Mutating a minibinder against a Nudix hydrolase domain-containing protein

The target is a Nudix hydrolase domain-containing protein from Candidatus Gottesmanbacteria.

Target sequence: MDKNFKYCPRCRTRIIQINRGKELSCEKCGFYYYRNAAPTVAAILVNSKREILLVKRKFPPYKNYWDLPGGFVDDNENLEKALVREVREELNIILDSYGYIGSATDSYPYKGIIYKTIVAVYTSTIEDKITLGDDVVDYCFFPKNNFPNPQFAFPGLAKVVEKYINQNISP

Starting binder sequence: GDFTPEERARLEEIFRYMYENHRDFLEEIYGSALAEAMWNALQNGTMTEDQFDPLEDLFGNGKTPQEFVDRI

Here is the predicted structure of the unmutated complex.
Amino acid sequence: MDKNFKYCPRCRTRIIQINRGKELSCEKCGFYYYRNAAPTVAAILVNSKREILLVKRKFPPYKNYWDLPGGFVDDNENLEKALVREVREELNIILDSYGYIGSATDSYPYKGIIYKTIVAVYTSTIEDKITLGDDVVDYCFFPKNNFPNPQFAFPGLAKVVEKYINQNISP
Amino acid sequence: GDFTPEERARLEEIFRYMYENHRDFLEEIYGSALAEAMWNALQNGTMTEDQFDPLEDLFGNGKTPQEFVDRI
């Protein structure tokens, strides 16, 4: 039973949790919600030296941890649109090619609640100059054999990156 | 981040409690390697304020470990 979901958001009647809390149902107004991991995207961007671009997070959760460029998928956009948008916003780079390599789930701790996320991870090569957006503090290119674990945000995402590195996948 | 000594002591107490009683949870948030590194840093008095960030997000506003555990 998840104590964060007590009342129907539509009519304020007490909500019913079904299927071990995976489903929220309101008997009064018919509100129904299937609780999914929130969709996110991330980019493994590689330069000509085969180094991976990491960004340093500006805000909680994981303030000042290393992360991949990326973020939440907005309403009415698909994963690829979100990827292109987030990379443009964070790095001022227009991605015109990319390939899907895998996914992971993570816990997203924020202001007393743990949200669940799923990240779709893509890779691409870049030669562009980096200009940081407002949401990141710093960036660095890391050789694949010098990846900054343990100060990397989101352990599930980190495992996808480790798998990418260990498989010697070319961008 | 500048934590007061009281805020830092509180976050250290929370980390210790969670590591001793709910280690799987900390490993979900930090991963095994970082959780262990933070435990060692706690023993040596070398934890950084950045390491507390996910805990501060979860346990801010005076929440206790017991209150948090009761929610999960």

All structures and outcomes here are computed predictions of the interface, untested by experiment.

1. The first mutant changes the binder's Y to L at position 30 and D to E at position 70, and scores far below the starting design. Y30 grazes target Y65 and P155, while D70 makes a backbone hydrogen bond to target K3. The mutant cannot be placed reliably on the target, and neither mutation can be blamed alone.

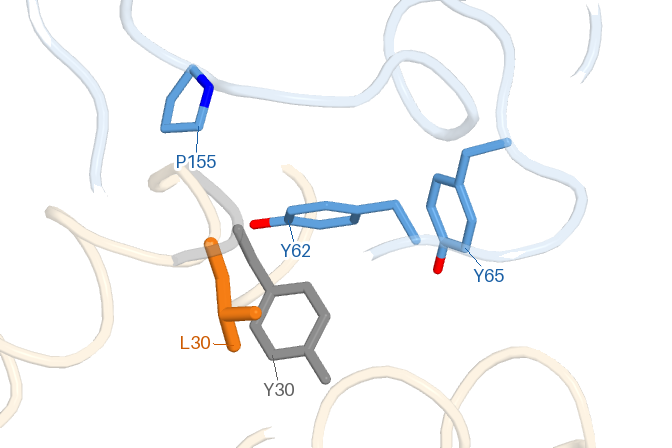
Y to L at position 30, with the old side chain gray, the new one orange, and target Y62, Y65 and P155 blue. Dashes in these pictures mark polar contacts in a single prediction; the text counts only contacts that most of the models share.

2. G to I at position 31 gives a large predicted loss. This loop glycine lightly touches target P155, and with isoleucine no dependable complex emerges. The loop may need glycine's small size or backbone freedom.

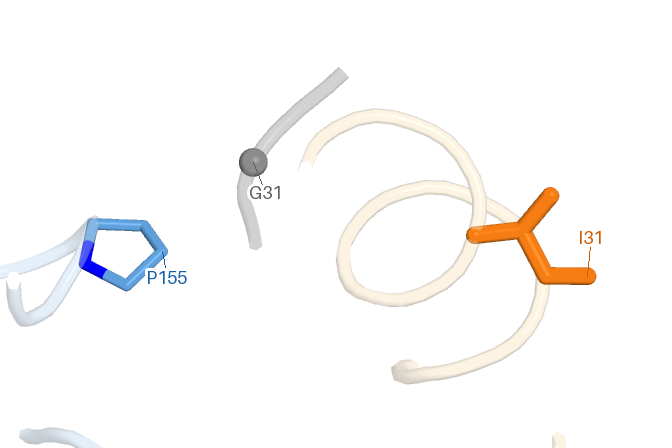
G to I at position 31 near target P155, with the mutant laid onto the earlier pose.

3. L to F at position 34, in helix 3, is expected to help. Leucine rests against target Y65 and P150, whereas phenylalanine meets Y62 and Y65, possibly favoring aromatic packing. Binder I29 gains contact with target S107 and I114, and Y30 with target Y62, although binder E28 and I29 lose hydrogen bonds. This mutant becomes the working design.

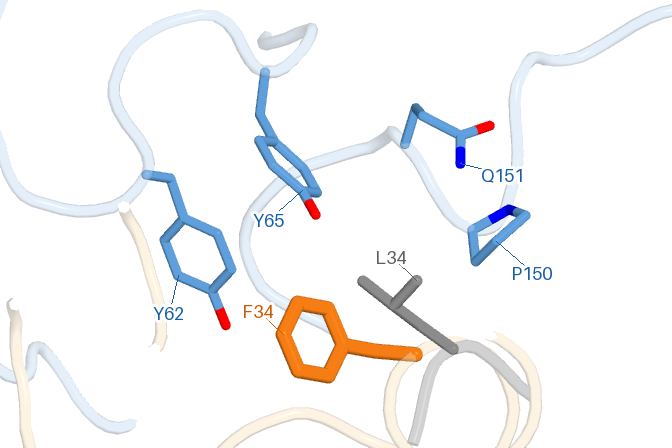
L to F at position 34, with target Y62, Y65, P150 and Q151.

4. With G to S at position 1 and F to Y at position 52, predicted affinity is higher, and both are kept. G1 brushes target K63, but S1 has no lasting target contact, nor does either ring at 52 in helix 4. Binder R71 newly settles against target G112, yet the mutated residues' own contacts do not explain the gain.

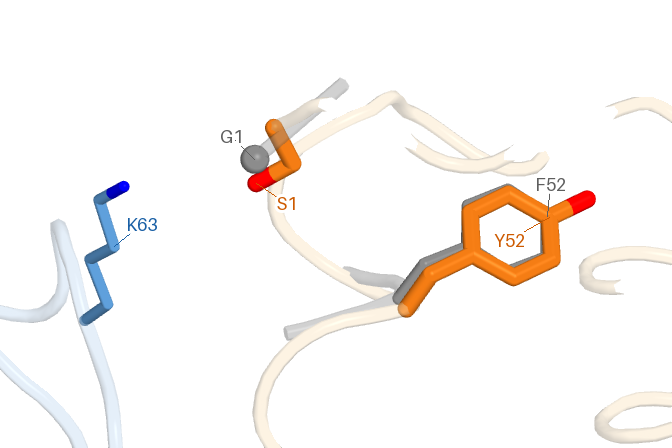
G to S at position 1 and F to Y at position 52, with target K63.

5. D to N at position 57 and L to Y at position 58 are expected to hurt greatly. In helix 4, D57 lies against target P61 and P109 and hydrogen-bonds to the backbone of Y62, Y110, K111 and G112. L58 meets target P109 and I114. The mutant has no reliable placement, perhaps because of the lost charge or a crowded hydrophobic patch.

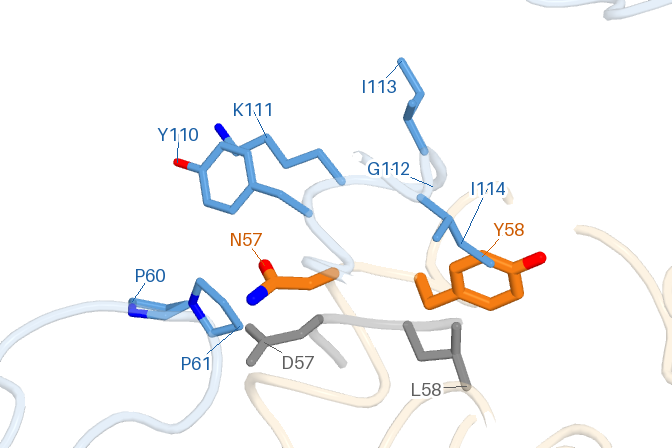
D to N at position 57 and L to Y at position 58, with target P60, P61 and Y110 through I114.

6. A to P at position 33 leaves predicted affinity about level and is not kept. Both residues only skim target P150, consistent with a peripheral site in helix 3.

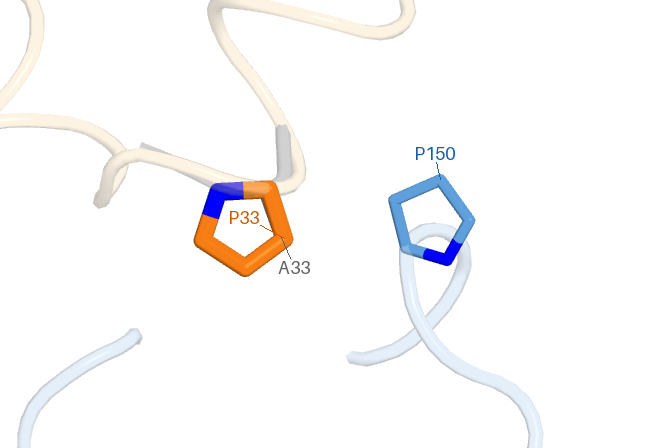
A to P at position 33 beside target P150.

7. Combining Y to W at position 30 with G to K at position 60 brings a large predicted loss. The binder sits differently: W30 meets target P109 where Y30 met Y62, and K60 loses the loop glycine's faint contact with target K111 and G112. Added bulk at either site could cause the shift.

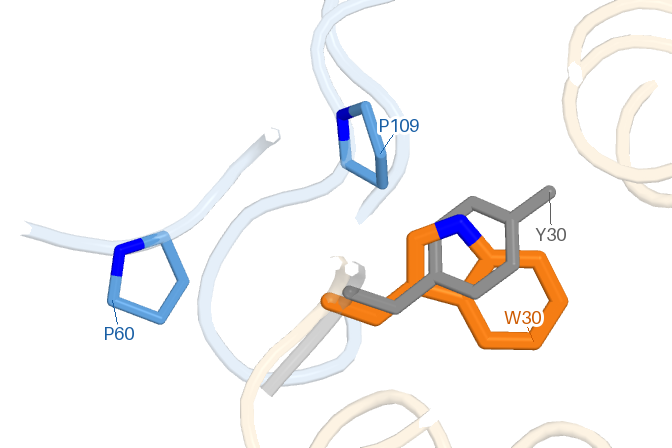
Y to W at position 30 near target P60 and P109, with the old binder laid onto the new pose.

8. A mutant with I to N at position 29, D to E at 50, F to M at 59 and R to L at 71 scores far below the working design. Beforehand, I29 contacts target S107 and I114, D50 hydrogen-bonds to target N64, and R71 bonds to the backbone of target G112, which F59 grazes. No trustworthy complex remains. Making position 29 polar is one possible cause among several.

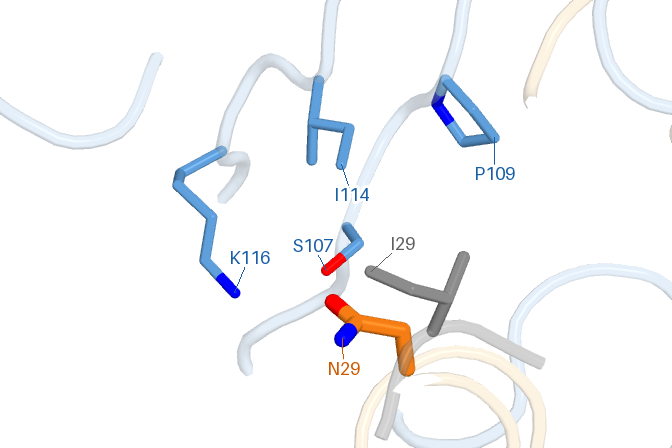
I to N at position 29, laid onto the earlier pose, with target S107, P109, I114 and K116.

9. After I to F at position 29, Y to I at 30, D to A at 57 and R to Y at 71, predicted affinity is much lower. The original residues engage target I114, Y62, P109 and G112, among others, and the mutant's placement is uncertain. Alanine cannot make aspartate's side-chain hydrogen bonds, but its effect is not isolated.

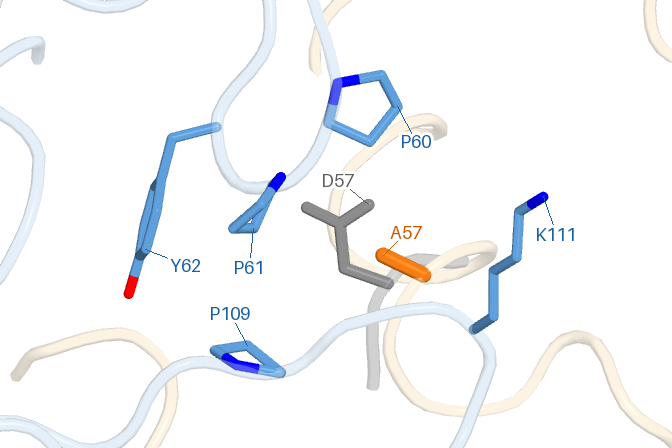
D to A at position 57, with target P60, P61, Y62, P109 and K111.

10. T to S at position 46 and D to E at position 53 produce a large predicted loss. Loop position 46 has no steady partner either way. D53 leans on target K63, which the longer glutamate scarcely touches. Binder A37, D57 and R71 also lose packing against target P150, P109 and G112, respectively, suggesting that even conservative mutations can disturb distant contacts.

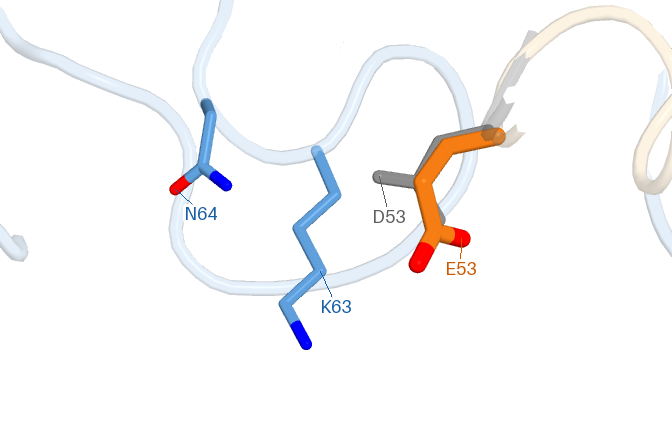
D to E at position 53, with target K63 and N64.

11. Together, I to K at position 29, Y to L at 30 and D to M at 50 are expected to hurt severely. The mutant finds no convincing placement. Possible reasons include a charge beside hydrophobic target I114, a missing ring against target Y62, and a lost hydrogen bond to target N64.

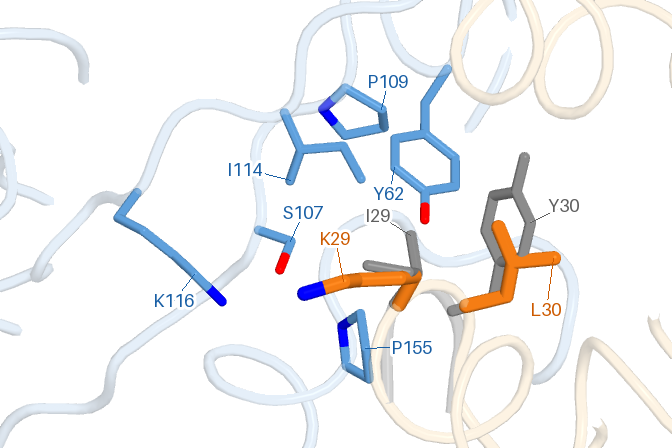
I to K at position 29 and Y to L at position 30, with target residues including Y62, S107 and I114.

12. F to L at position 34 with D to S at position 53 scores about even with the working design, which stays. L34 trades target Y62 for P150 while keeping Y65, and the smaller S53 hardly reaches target K63. Binder I29 and D50 gain backbone hydrogen bonds to target Y62 and Y65, perhaps offsetting packing lost at target N64 and G112.

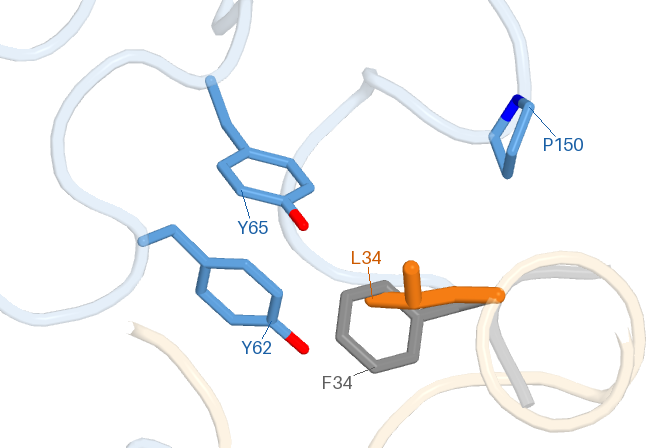
F to L at position 34, with target Y62, Y65 and P150.

13. D to Y at position 57 and R to Y at position 71 lower predicted affinity. Y57 lies against target P60, P61, Y110 and K111 and keeps backbone bonds with K111 and G112, but loses those aspartate made to Y62 and Y110. In helix 5, Y71 retains the bond to target G112 and adds one to N4. Binder D53 also gains contacts, but these apparently do not compensate.

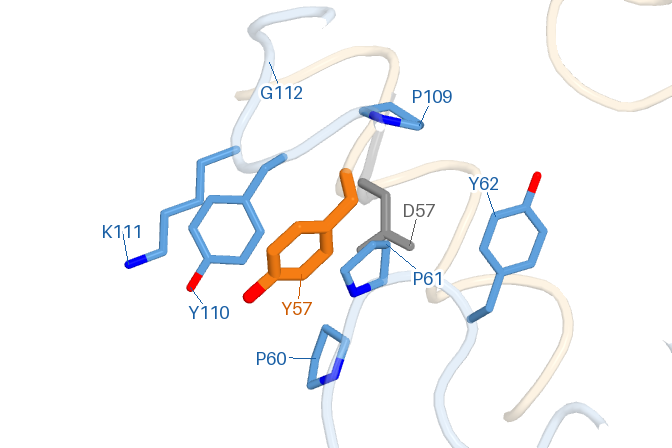
D to Y at position 57, with target P60 through Y62 and P109 through G112.

14. D to E at position 2 is predicted to be roughly neutral and is set aside. Neither loop residue holds a target contact. Binder R71 loses its hold on target G112, suggesting that this contact is dispensable.

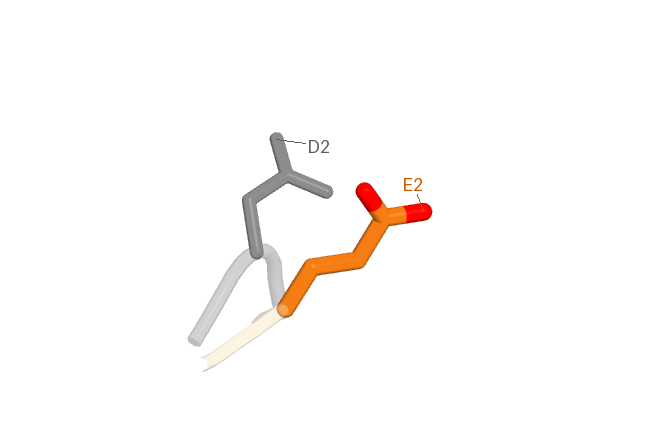
D to E at position 2, with no target residue close enough to draw.

15. The next mutant carries D to E at position 2, A to P at 33, A to V at 35 and D to S at 53, for a predicted gain. E2 now forms a salt bridge with target K63, while S53 largely gives up aspartate's contact with that lysine. P33 still skims target P150, and position 35 has no steady partner. Since E2 alone made no bridge, removing D53 may free the lysine for it, though no single mutation can be credited. All four are carried forward.

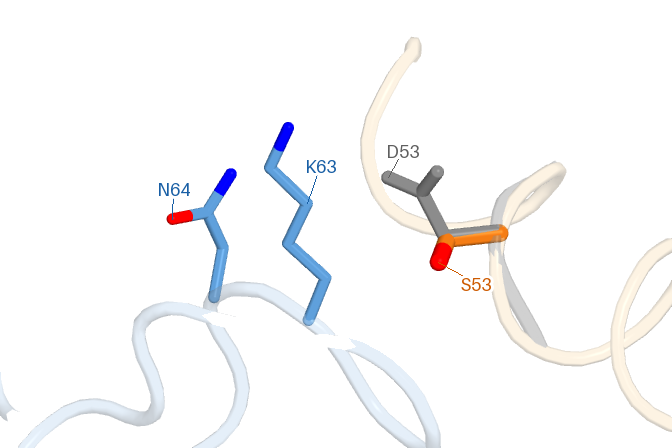
D to S at position 53, with target K63 and N64.

16. Y to H at position 30, D to Y at 57 and D to E at 70 score below the working design. H30 stays against target Y62 and adds a hydrogen bond, and E70 preserves the backbone bond to target K3. Y57 again loses aspartate's contacts with target Y62 and P109, making it a plausible but unproven cause.

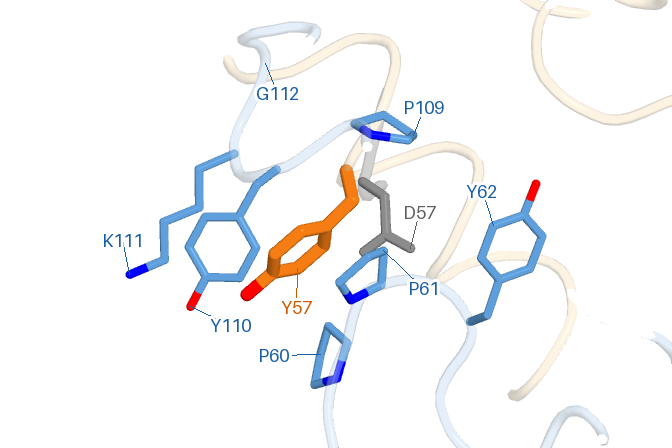
D to Y at position 57, with target residues including P60, Y62, P109 and Y110.

17. F to L at position 34 and K to Q at binder position 63 make little predicted difference and are not adopted. L34 again exchanges target Y62 for P150. Unlike the lysine, loop residue Q63 hydrogen-bonds to the backbone of target G112, while binder F68 replaces F25 against target I114. These changes may cancel out.

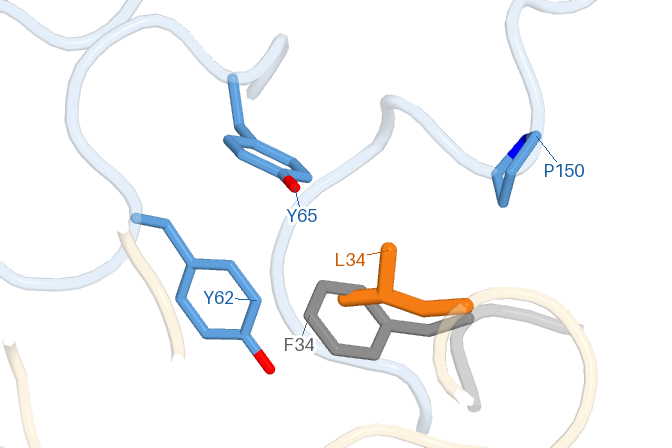
F to L at position 34 beside target Y62, Y65 and P150.

18. With F to L at position 34, E to D at 49 and G to A at 62, the mutant scores above the working design and replaces it. L34 returns to target Y65 and P150. Binder D50 gains a backbone bond to target Y65 but loses packing against N64. Binder positions 49 and 62 lack steady target contacts before and after. Earlier mutants restoring L34 gained the same bond without a predicted benefit, so the contacts leave this result unexplained.

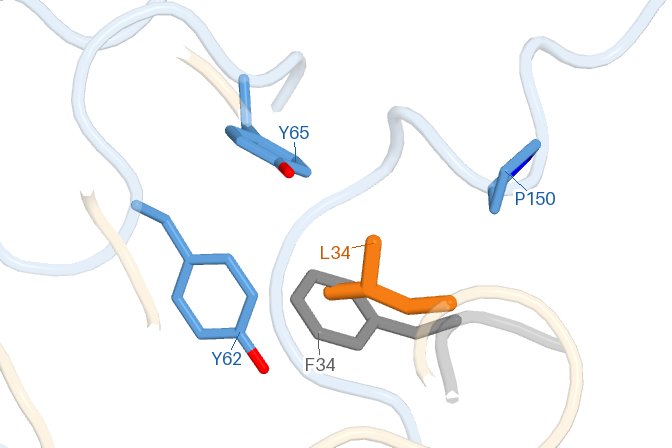
F to L at position 34, shown with target Y62, Y65 and P150.

This last mutant is the best design overall, scoring far above the start with a confidently predicted interface. It carries S1, E2, P33, V35, D49, Y52, S53 and A62, with position 34 back at leucine.

Final sequence: SEFTPEERARLEEIFRYMYENHRDFLEEIYGSPLVEAMWNALQNGTMTDDQYSPLEDLFGNAKTPQEFVDRI

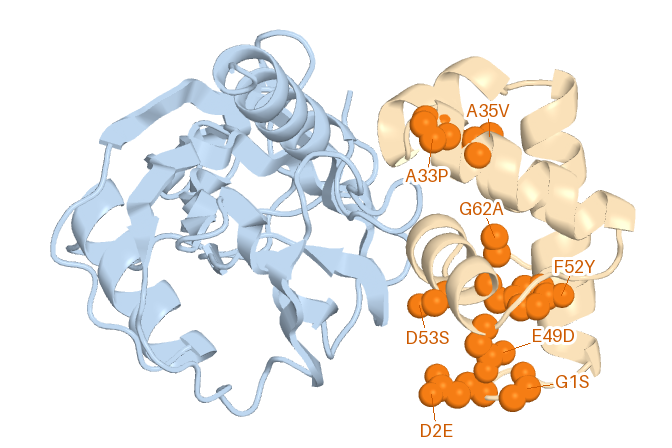
The final complex, with the target pale blue, the binder pale orange and side chains that differ from the start as orange spheres.

The predictions favor a binder that covers target Y62, Y65, P109 and I114 with hydrophobic and aromatic side chains: F25, I29, Y30, P54 and L58, with either leucine or phenylalanine at 34. Around these, they favor aspartate at 57 to bond with the target's backbone at Y62, K111 and G112, and aspartate at 50 for target N64. Glutamate at 2 can pair with target K63, as seen alongside a small serine at 53.

The predictions argue against replacing G31 with bulky isoleucine. They also counsel against substituting I29, Y30, D50, D57 or L58, or placing glutamate at 53, although that evidence comes only from combined mutations.